Biochemist: The target is the pre-rRNA-processing protein TSR2 homolog from Taeniidae: MDTPLSRYIQKVFSSWTVLRIAEQQCSGGMDTPRKIRDLVPYITQRLTRQTQAYNIAEWLNEYLCQVLNVLCEDDSHFDVADLISEAYSLHLAGKINQIIELTAKVPAACDLSSCSSQVVCDEAVVSDISEESGGSSDPDNSDHGLEMDIN

The starting minibinder is: SIEEVIEFLKKRIESEDISEEERRRLRRILRTFIFVYHLLKKGKIISLREAVEILEGDDVYRKGDVTFIVIKSPRTREDIEILKEFIKLEQ

Computed backbone of the complex, before any changes:
């Protein structure tokens, strides 16, 4: 339970917007915080040398749907599964220092009230913004929606 | 019959005569039906129409004491359409 791998997974989950929303909204009922904590051993106890990233993604989806009343239509659980799969490969290879390095690179946990889900980086692009210092919400041309502004 | 759709999709996904693109599409559809089935089985919803309301609503959807979370994407519209067609067939 208290391995470098499990600590990495805990930190990844703490930065995973889907789980932060589920915890804030109590989508799994009164036991939502416990159910989110239990997801770590749920994953780590099922890992084997034959486990592929898509297996982990399926396990995450099952737990989100059945335990937490969450459906990831944004496919973010695949990105999380890839992270877990990479760390597990390092775990099997005994490369503990590399797992610790990965853990240090995971963004700090945030509450949705203080850090928005996708925008832990202060821009508050998802408009969690009373300060609105994020410059223009006018997205540059990156998404081309600015065509409407020109009109 | 939602159980029957789920079993049909599972068998179809394992078939060797479909493309990987179609297999991925069927897996997405299966996820949506499993989600809806789970909600019905737990009594969180009482009808398939409620499932459509959840998918059509905001990412955080509240009804009574229950909160549902659907993190939306462009694919969500496709899932809504498929579920609506299933509802028509059950009439």
């Amino acid at each position: 339970m208290d391995t470098p791998l499990s600590r990495y997974i805990q930190k990844v989950f703490s930065s995973w917007t889907v789980l932060r929303i589920a915890e804030q909204q109590c989508s799994g009922g009164m036991d939502t915080p416990r159910k989110i904590r239990d997801l770590v051993p749920y994953i780590t106890q099922r890992l084997t040398r034959q486990t592929q990233a898509y297996n982990i993604a399926e396990w995450l989806n099952e737990y989100l749907c059945q335990v937490l009343n969450v459906l990831c239509e944004d496919d973010s659980h695949f990105d999380v599964a890839d992270l877990i799969s990479e760390a597990y490969s390092l775990h099997l290879a005994g490369k503990i220092n590399q797992i610790i390095e990965l853990t240090a690179k995971v963004p700090a946990a945030c509450d949705l009230s203080s850090c928005s889900s996708q925008v832990v980086c202060d821009e508050a692009v998802v408009s969690d913004i009373s300060e609105e210092s994020g410059g223009s919400s006018d997205p540059d041309n990156s998404d081309h929606g600015l065509e409407m502004d020109i009109n | 019959s939602i159980e029957e759709v789920i079993e049909f999709l599972k068998k179809r996904i394992e078939s060797e005569d479909i493309s990987e693109e179609e297999r991925r599409r069927l897996r997405r559809i299966l996820r949506t039906f499993i989600f809806v089935y789970h909600l019905l089985k737990k009594g969180k919803i009482i009808s398939l129409r409620e499932a459509v309301e959840i998918l059509e609503g905001d990412d955080v959807y509240r009804k009574g004491d229950v909160t549902f979370i659907v993190i939306k994407s462009p694919r969500t519209r496709e899932d809504i359409e498929i579920l609506k067609e299933f509802i028509k067939l059950e009439q």

Structural biologist: However plausible, these structures and binding effects are predictions, not measurements.

Biochemist: Would threonine 67 to serine be a step backward for this binder?

Structural biologist: Yes, predicted binding worsens. On the binder's second strand, serine still rests against target Ser27, but the binder shifts position. Threonine's branched shape may help steady the strand. Thr67 stays.

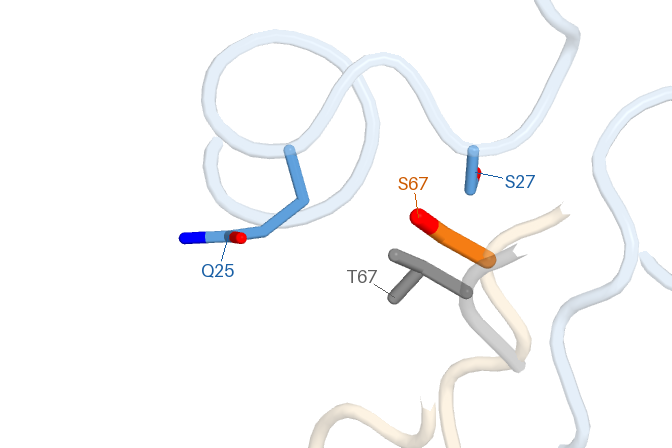
Threonine 67 to serine near target Gln25 and Ser27, with the old side chain gray, the new orange and target residues blue. Here and below, any dashes link polar atoms that lie close in one sampled model; the text goes by what most predictions agree on, which may be fewer bonds.

Biochemist: Do phenylalanine 35 to tyrosine, arginine 62 to histidine and valine 66 to proline make a weaker binder?

Structural biologist: Yes, far weaker in prediction, with no reliable placement, so all are dropped. Originally, Phe35 in the binder's second helix nestles against target Cys65, Asn69, Val70 and Leu71, binder Arg62 hydrogen-bonds to target Gln25, and binder Val66 grazes Asn69. The added hydroxyl might crowd that patch, or proline might disrupt the second strand.

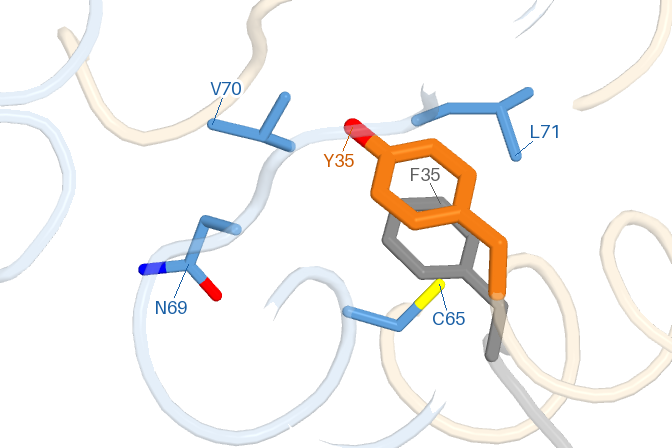
Phenylalanine 35 to tyrosine, with target Cys65, Asn69, Val70 and Leu71.

Biochemist: What consequence does arginine 31 to glutamate have for binding?

Structural biologist: Predicted binding becomes stronger, making this the running best. This second-helix position keeps touching target Asn61 and trades a salt bridge with target Asp75 for a hydrogen bond to target His77. Binder Arg28 takes over the bridge. Those gains probably outweigh placing glutamate near the negative Asp75.

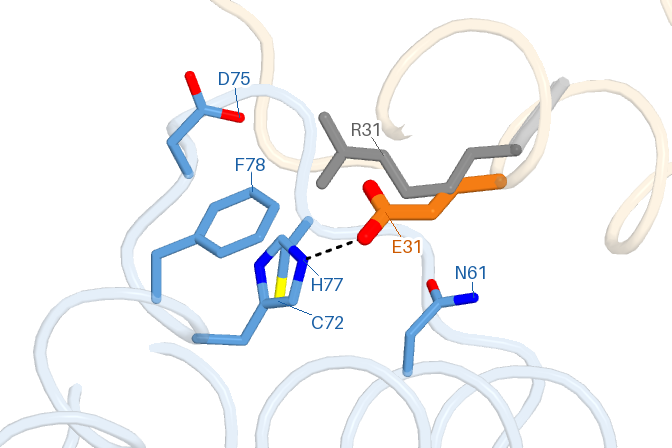
Arginine 31 to glutamate, with target Asn61, Asp75 and His77.

Biochemist: I'm worried leucine 39 to glutamate, leucine 55 to tyrosine and valine 60 to alanine might wreck binding. Should I be?

Structural biologist: Yes, binding is predicted to worsen sharply, and no convincing complex emerges. Binder Leu39 and Leu55, both helical, only brush target Asn69 and Leu71 respectively, while Val60 on the first strand leans on target Gln25. These hydrophobic residues may also support the binder's fold, and they stay.

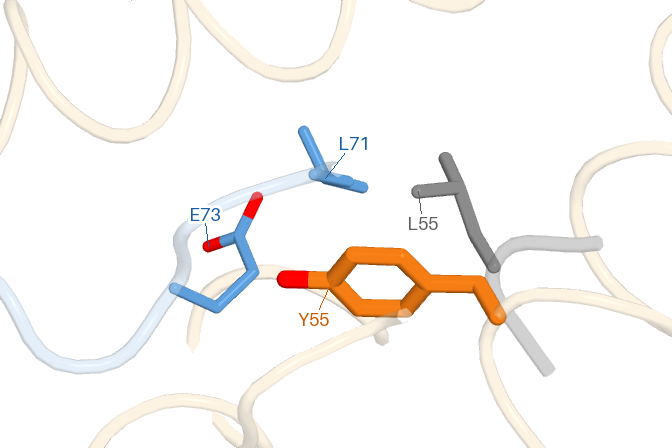
Leucine 55 to tyrosine, with target Leu71 and Glu73.

Biochemist: Does arginine 75 to lysine give the target a stronger partner than the running best?

Structural biologist: No, a weaker one is predicted, so arginine stays. From the binder's fourth helix, it forms salt bridges with target Glu73 and Asp75. Lysine keeps the charge but holds no lasting contact in this variant, which may explain the loss.

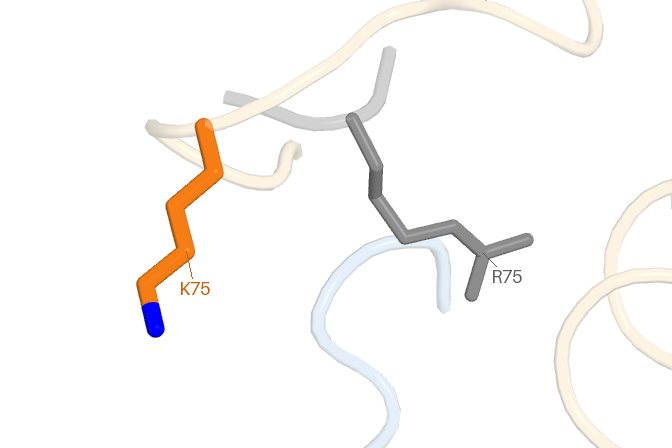
Arginine 75 to lysine, with the old binder overlaid on the new pose and no target residue near enough to draw.

Biochemist: Would lysine 10 to asparagine, lysine 42 to asparagine and threonine 76 to arginine be a step backward?

Structural biologist: Yes, modelled binding worsens, and none is kept. Binder positions 10 and 42 have no stable contact either way. Arg76 reaches target Cys72 and Asp75, but target Glu73 loses its hydrogen bonds to binder Thr76, Thr32 and Ser73, and its salt bridge to binder Arg75. That disruption may be the cost.

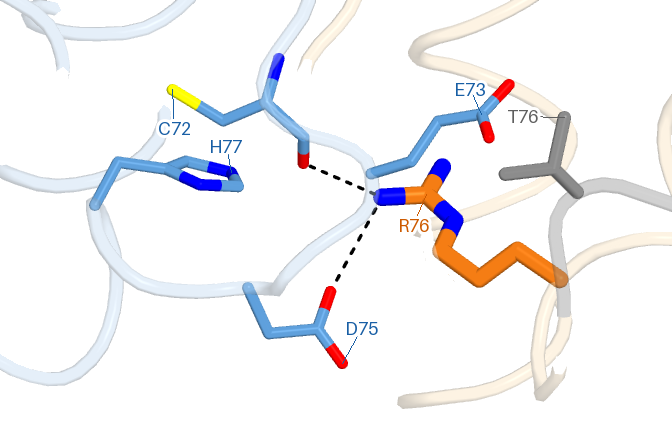
Threonine 76 to arginine, with target Cys72, Glu73 and Asp75.

Biochemist: Do isoleucine 6 to methionine, threonine 32 to methionine and lysine 42 to glutamine weaken the binder?

Structural biologist: No, they are predicted to strengthen it, and all carry forward. Binder position 32 exchanges a hydrogen bond to target Glu73 for hydrophobic contact with target Leu71. Binder Gln42 skims target Gln66 and Asn69, while Met6 in the first helix stays off the interface. Binder Arg24 also gains target Phe78, Asp79 and Asp82. No single mutation can take the credit.

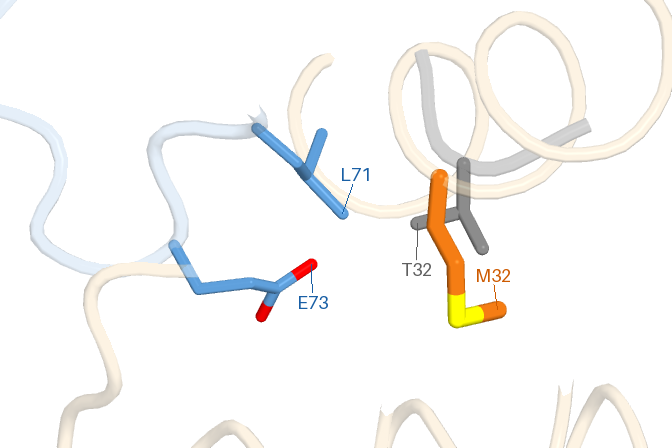
Threonine 32 to methionine, with target Leu71 and Glu73.

Biochemist: What do glutamate 31 to glutamine, valine 66 to leucine and valine 70 to methionine do to binding?

Structural biologist: Computed binding becomes weaker, so the running best stands. Binder Gln31 still hydrogen-bonds to target His77 but loses target Phe78. Binder Leu66 no longer grazes target Asn69, and position 70 keeps target Leu71. Binder Arg24 loses its recent gains, which may contribute, though the mutations' effects cannot be separated.

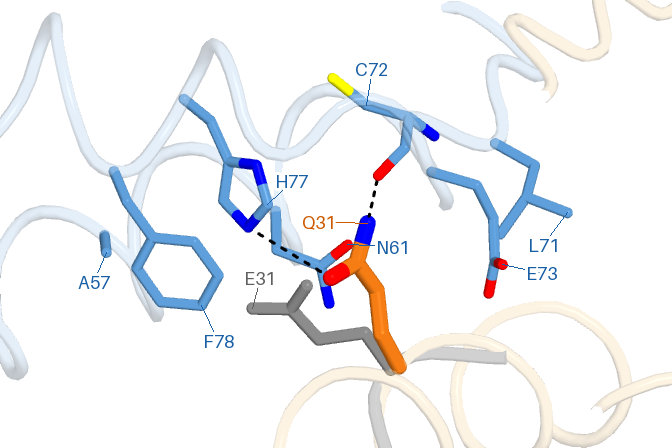
Glutamate 31 to glutamine, with target Asn61, His77 and Phe78.

Biochemist: Should I worry that arginine 28 to tyrosine, histidine 38 to threonine and valine 66 to aspartate might wreck binding?

Structural biologist: No, they are expected to enhance it, giving a new running best. In the second helix, Tyr28 gives up arginine's salt bridges but lies against target Glu73, Asp74 and Phe78, hydrogen-bonding to Asp75 and the Asp74 backbone. Binder Thr38 touches target Gln66 without histidine's hydrogen bond. Binder Asp66 hardly meets target Asn69, but its neighbours Thr67 and Phe68 now engage that residue. Which mutation helps is unclear.

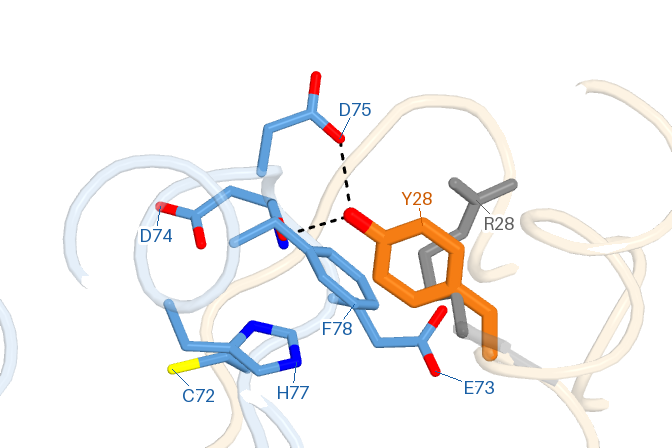
Arginine 28 to tyrosine, with target Glu73, Asp74, Asp75 and Phe78.

Biochemist: Do glycine 57 to asparagine, aspartate 58 to tyrosine and aspartate 59 to asparagine give the target a stronger partner?

Structural biologist: No, a far weaker one is predicted, without a dependable binding position. None of these binder loop residues had a persistent target contact, so contacts don't explain it. Glycine and aspartate often suit turns, so the loop's shape may suffer. The original loop stays.

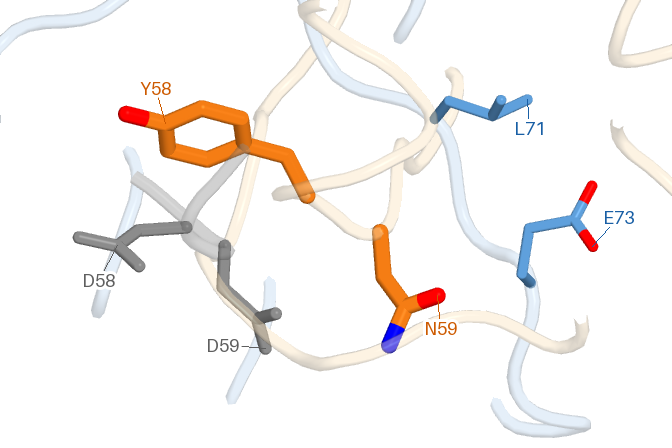
Aspartate 58 to tyrosine and aspartate 59 to asparagine, overlaid on the earlier design's pose, with target Leu71 and Glu73.

Biochemist: Would proline 74 to serine be a step backward?

Structural biologist: No, the prediction is more like standing still. Neither residue engages the target from this binder loop, although binder Met32 regains a lapsed contact with target Leu71. Proline's rigidity seems dispensable, but the running best is unchanged.

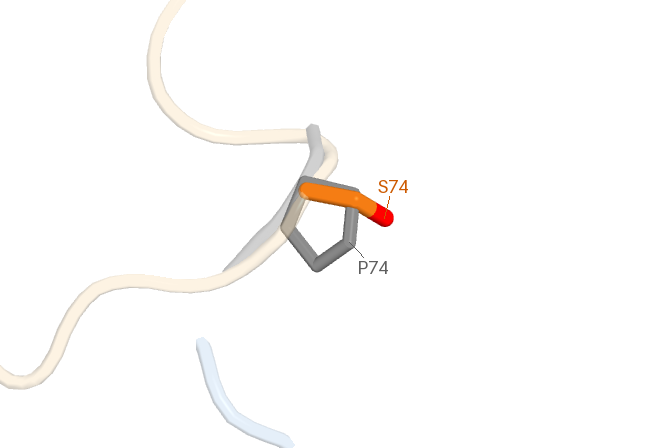
Proline 74 to serine, with no target residue near enough to draw.

Biochemist: Does aspartate 58 to tyrosine alone make a weaker binder?

Structural biologist: Yes, much weaker in prediction, so it is discarded. The binder moves, and Tyr58 just brushes target Asp128. Aspartate had no regular target partner, so its role is probably structural. This mutation could by itself account for the earlier loop result.

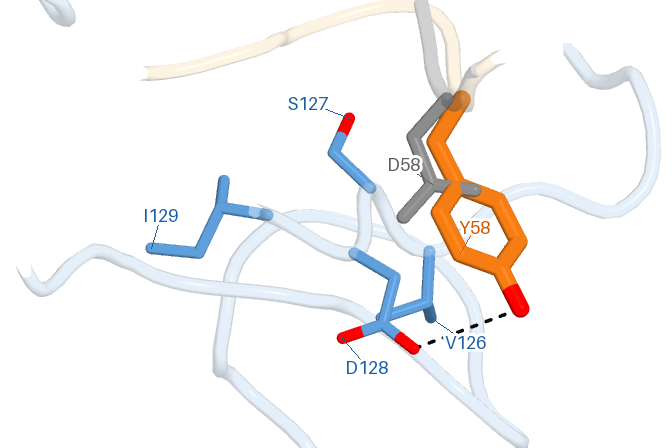
Aspartate 58 to tyrosine, with the old binder overlaid on the new pose, beside target Val126 through Ile129.

Biochemist: What consequence do arginine 24 to glutamine, arginine 62 to threonine and isoleucine 69 to leucine have?

Structural biologist: Essentially none for predicted binding, and they aren't adopted. Binder Gln24 still touches target Phe78, while position 62 loses its hydrogen bond to target Gln25. Binder Leu69 loses target Ser27 but retains target Ile21, Ala22 and Val70, plus backbone pairing with Asn69 and Leu71. A similar hydrophobic side chain apparently suffices.

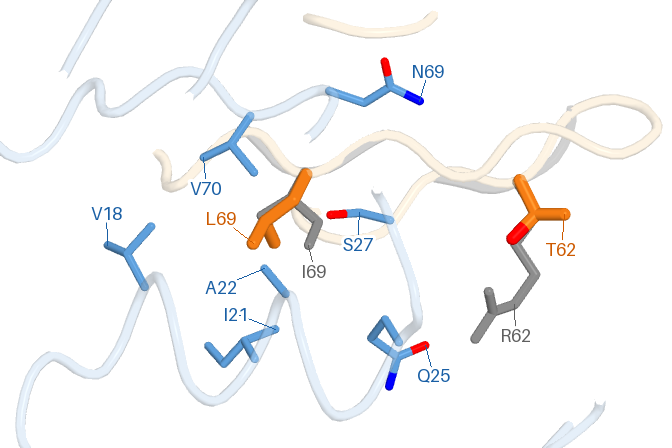
Isoleucine 69 to leucine and arginine 62 to threonine, with target Ile21, Ala22, Gln25, Ser27 and Val70.

Biochemist: I'm worried about threonine 38 to histidine, glycine 57 to asparagine and aspartate 58 to tyrosine. Should I be?

Structural biologist: Yes, predicted binding falls steeply, leaving no trustworthy arrangement, and none is kept. Histidine 38 touched target Gln66 in earlier binders, as threonine does, so suspicion falls on the loop, where Tyr58 alone is damaging.

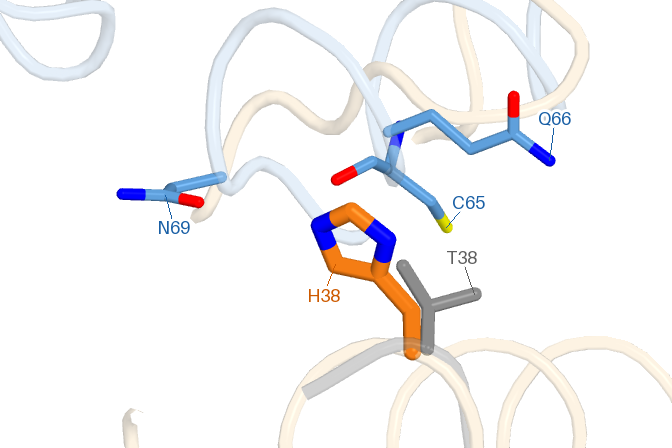
Threonine 38 to histidine, overlaid on the earlier design's pose, with target Cys65, Gln66 and Asn69.

Biochemist: Does returning glutamate 31 to arginine give the target a stronger partner?

Structural biologist: No, a weaker one is predicted, so glutamate stays. Arginine hydrogen-bonds to target Asn61 as well as His77, yet binder Arg24 and Arg27 both lose target Phe78. Another long, positive side chain may unsettle that face of the helix.

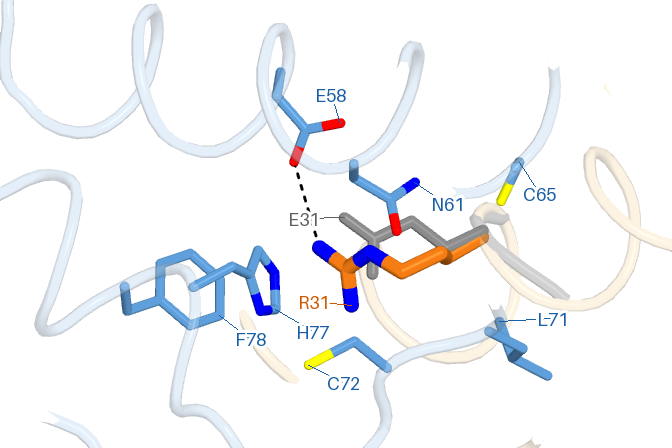
Glutamate 31 to arginine, with the old binder overlaid on the new pose, beside target Asn61, Leu71, His77 and Phe78.

Biochemist: Would returning tyrosine 28 to arginine be a step backward?

Structural biologist: No, modelled binding holds about level. A salt bridge to target Asp75 replaces the ring's broader contacts, and binder Met32 regains target Leu71. Tyrosine stays, but it seems unlikely to explain the earlier gain alone.

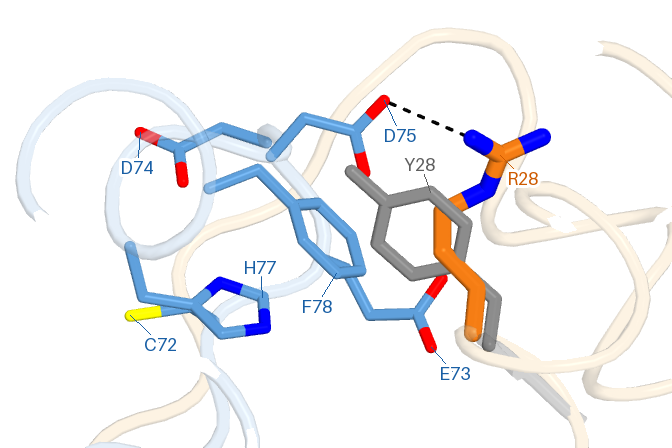
Tyrosine 28 to arginine, with target Glu73, Asp74, Asp75 and Phe78.

Biochemist: Does threonine 67 to valine weaken the binder?

Structural biologist: No, predicted binding is about unchanged, and threonine remains. Valine preserves the contact with target Ser27 and the backbone hydrogen bond to target Asn69. Given serine's poorer showing, branching appears to matter more than the hydroxyl.

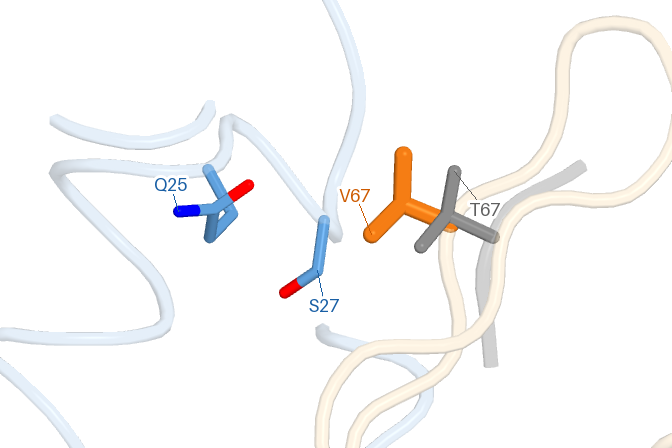
Threonine 67 to valine, with target Gln25 and Ser27.

Biochemist: What consequence does arginine 75 to lysine have in the current running best?

Structural biologist: Practically none for computed binding, so arginine stays. Lysine loses the salt bridge to target Asp75 but here retains a hydrogen bond to the target's Glu73 backbone. Binder Arg24 picks up Asp75, perhaps cushioning a mutation that hurt before.

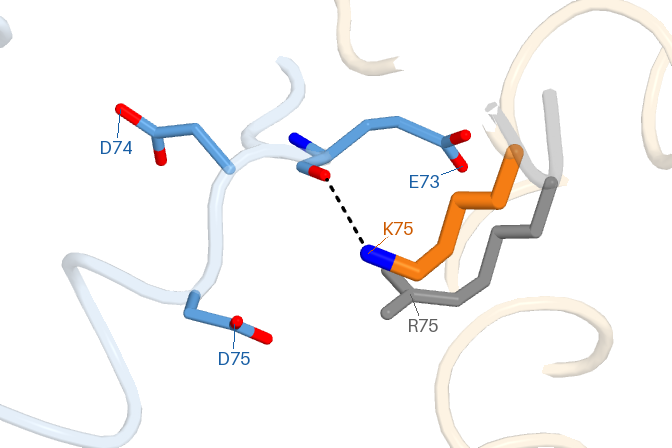
Arginine 75 to lysine, with target Glu73, Asp74 and Asp75.

Biochemist: Which design is best overall?

Structural biologist: The ninth variant, predicted to bind far better than the start, with a confidently modelled interface. It carries isoleucine 6 to methionine, arginine 28 to tyrosine, arginine 31 to glutamate, threonine 32 to methionine, histidine 38 to threonine, lysine 42 to glutamine and valine 66 to aspartate.

Its sequence is: SIEEVMEFLKKRIESEDISEEERRRLRYILEMFIFVYTLLKQGKIISLREAVEILEGDDVYRKGDDTFIVIKSPRTREDIEILKEFIKLEQ

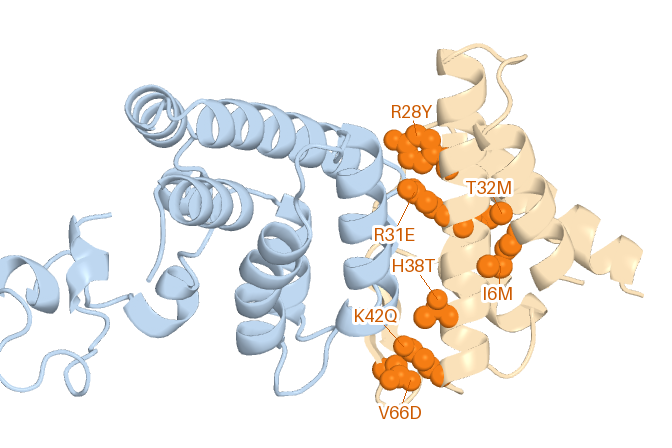
The final complex, target pale blue and binder pale orange, with side chains that differ from the start as orange spheres.

Biochemist: What does this target want from a binder?

Structural biologist: The predictions favor a strand that pairs with the target's backbone from Asn69 to Asp74, through binder positions 67, 69 and 71. They prefer branched threonine or valine at 67 and accept hydrophobic isoleucine or leucine at 69.

On the adjacent binder helix, glutamate over arginine at 31, facing target His77, is the best-supported choice. Position 28 accepts tyrosine or arginine beside the target's acidic loop. Binder Phe35 covers a largely hydrophobic patch and Thr76 hydrogen-bonds to target Glu73; both look worth keeping, though neither is changed alone. Arginine is safer than lysine at binder position 75.

The predictions strongly disfavor tyrosine in place of binder Asp58, although that aspartate lies outside the interface. They also warn against Tyr35, His62 and Pro66 together in the binder, and Glu39, Tyr55 and Ala60 together, without singling out a culprit in either set.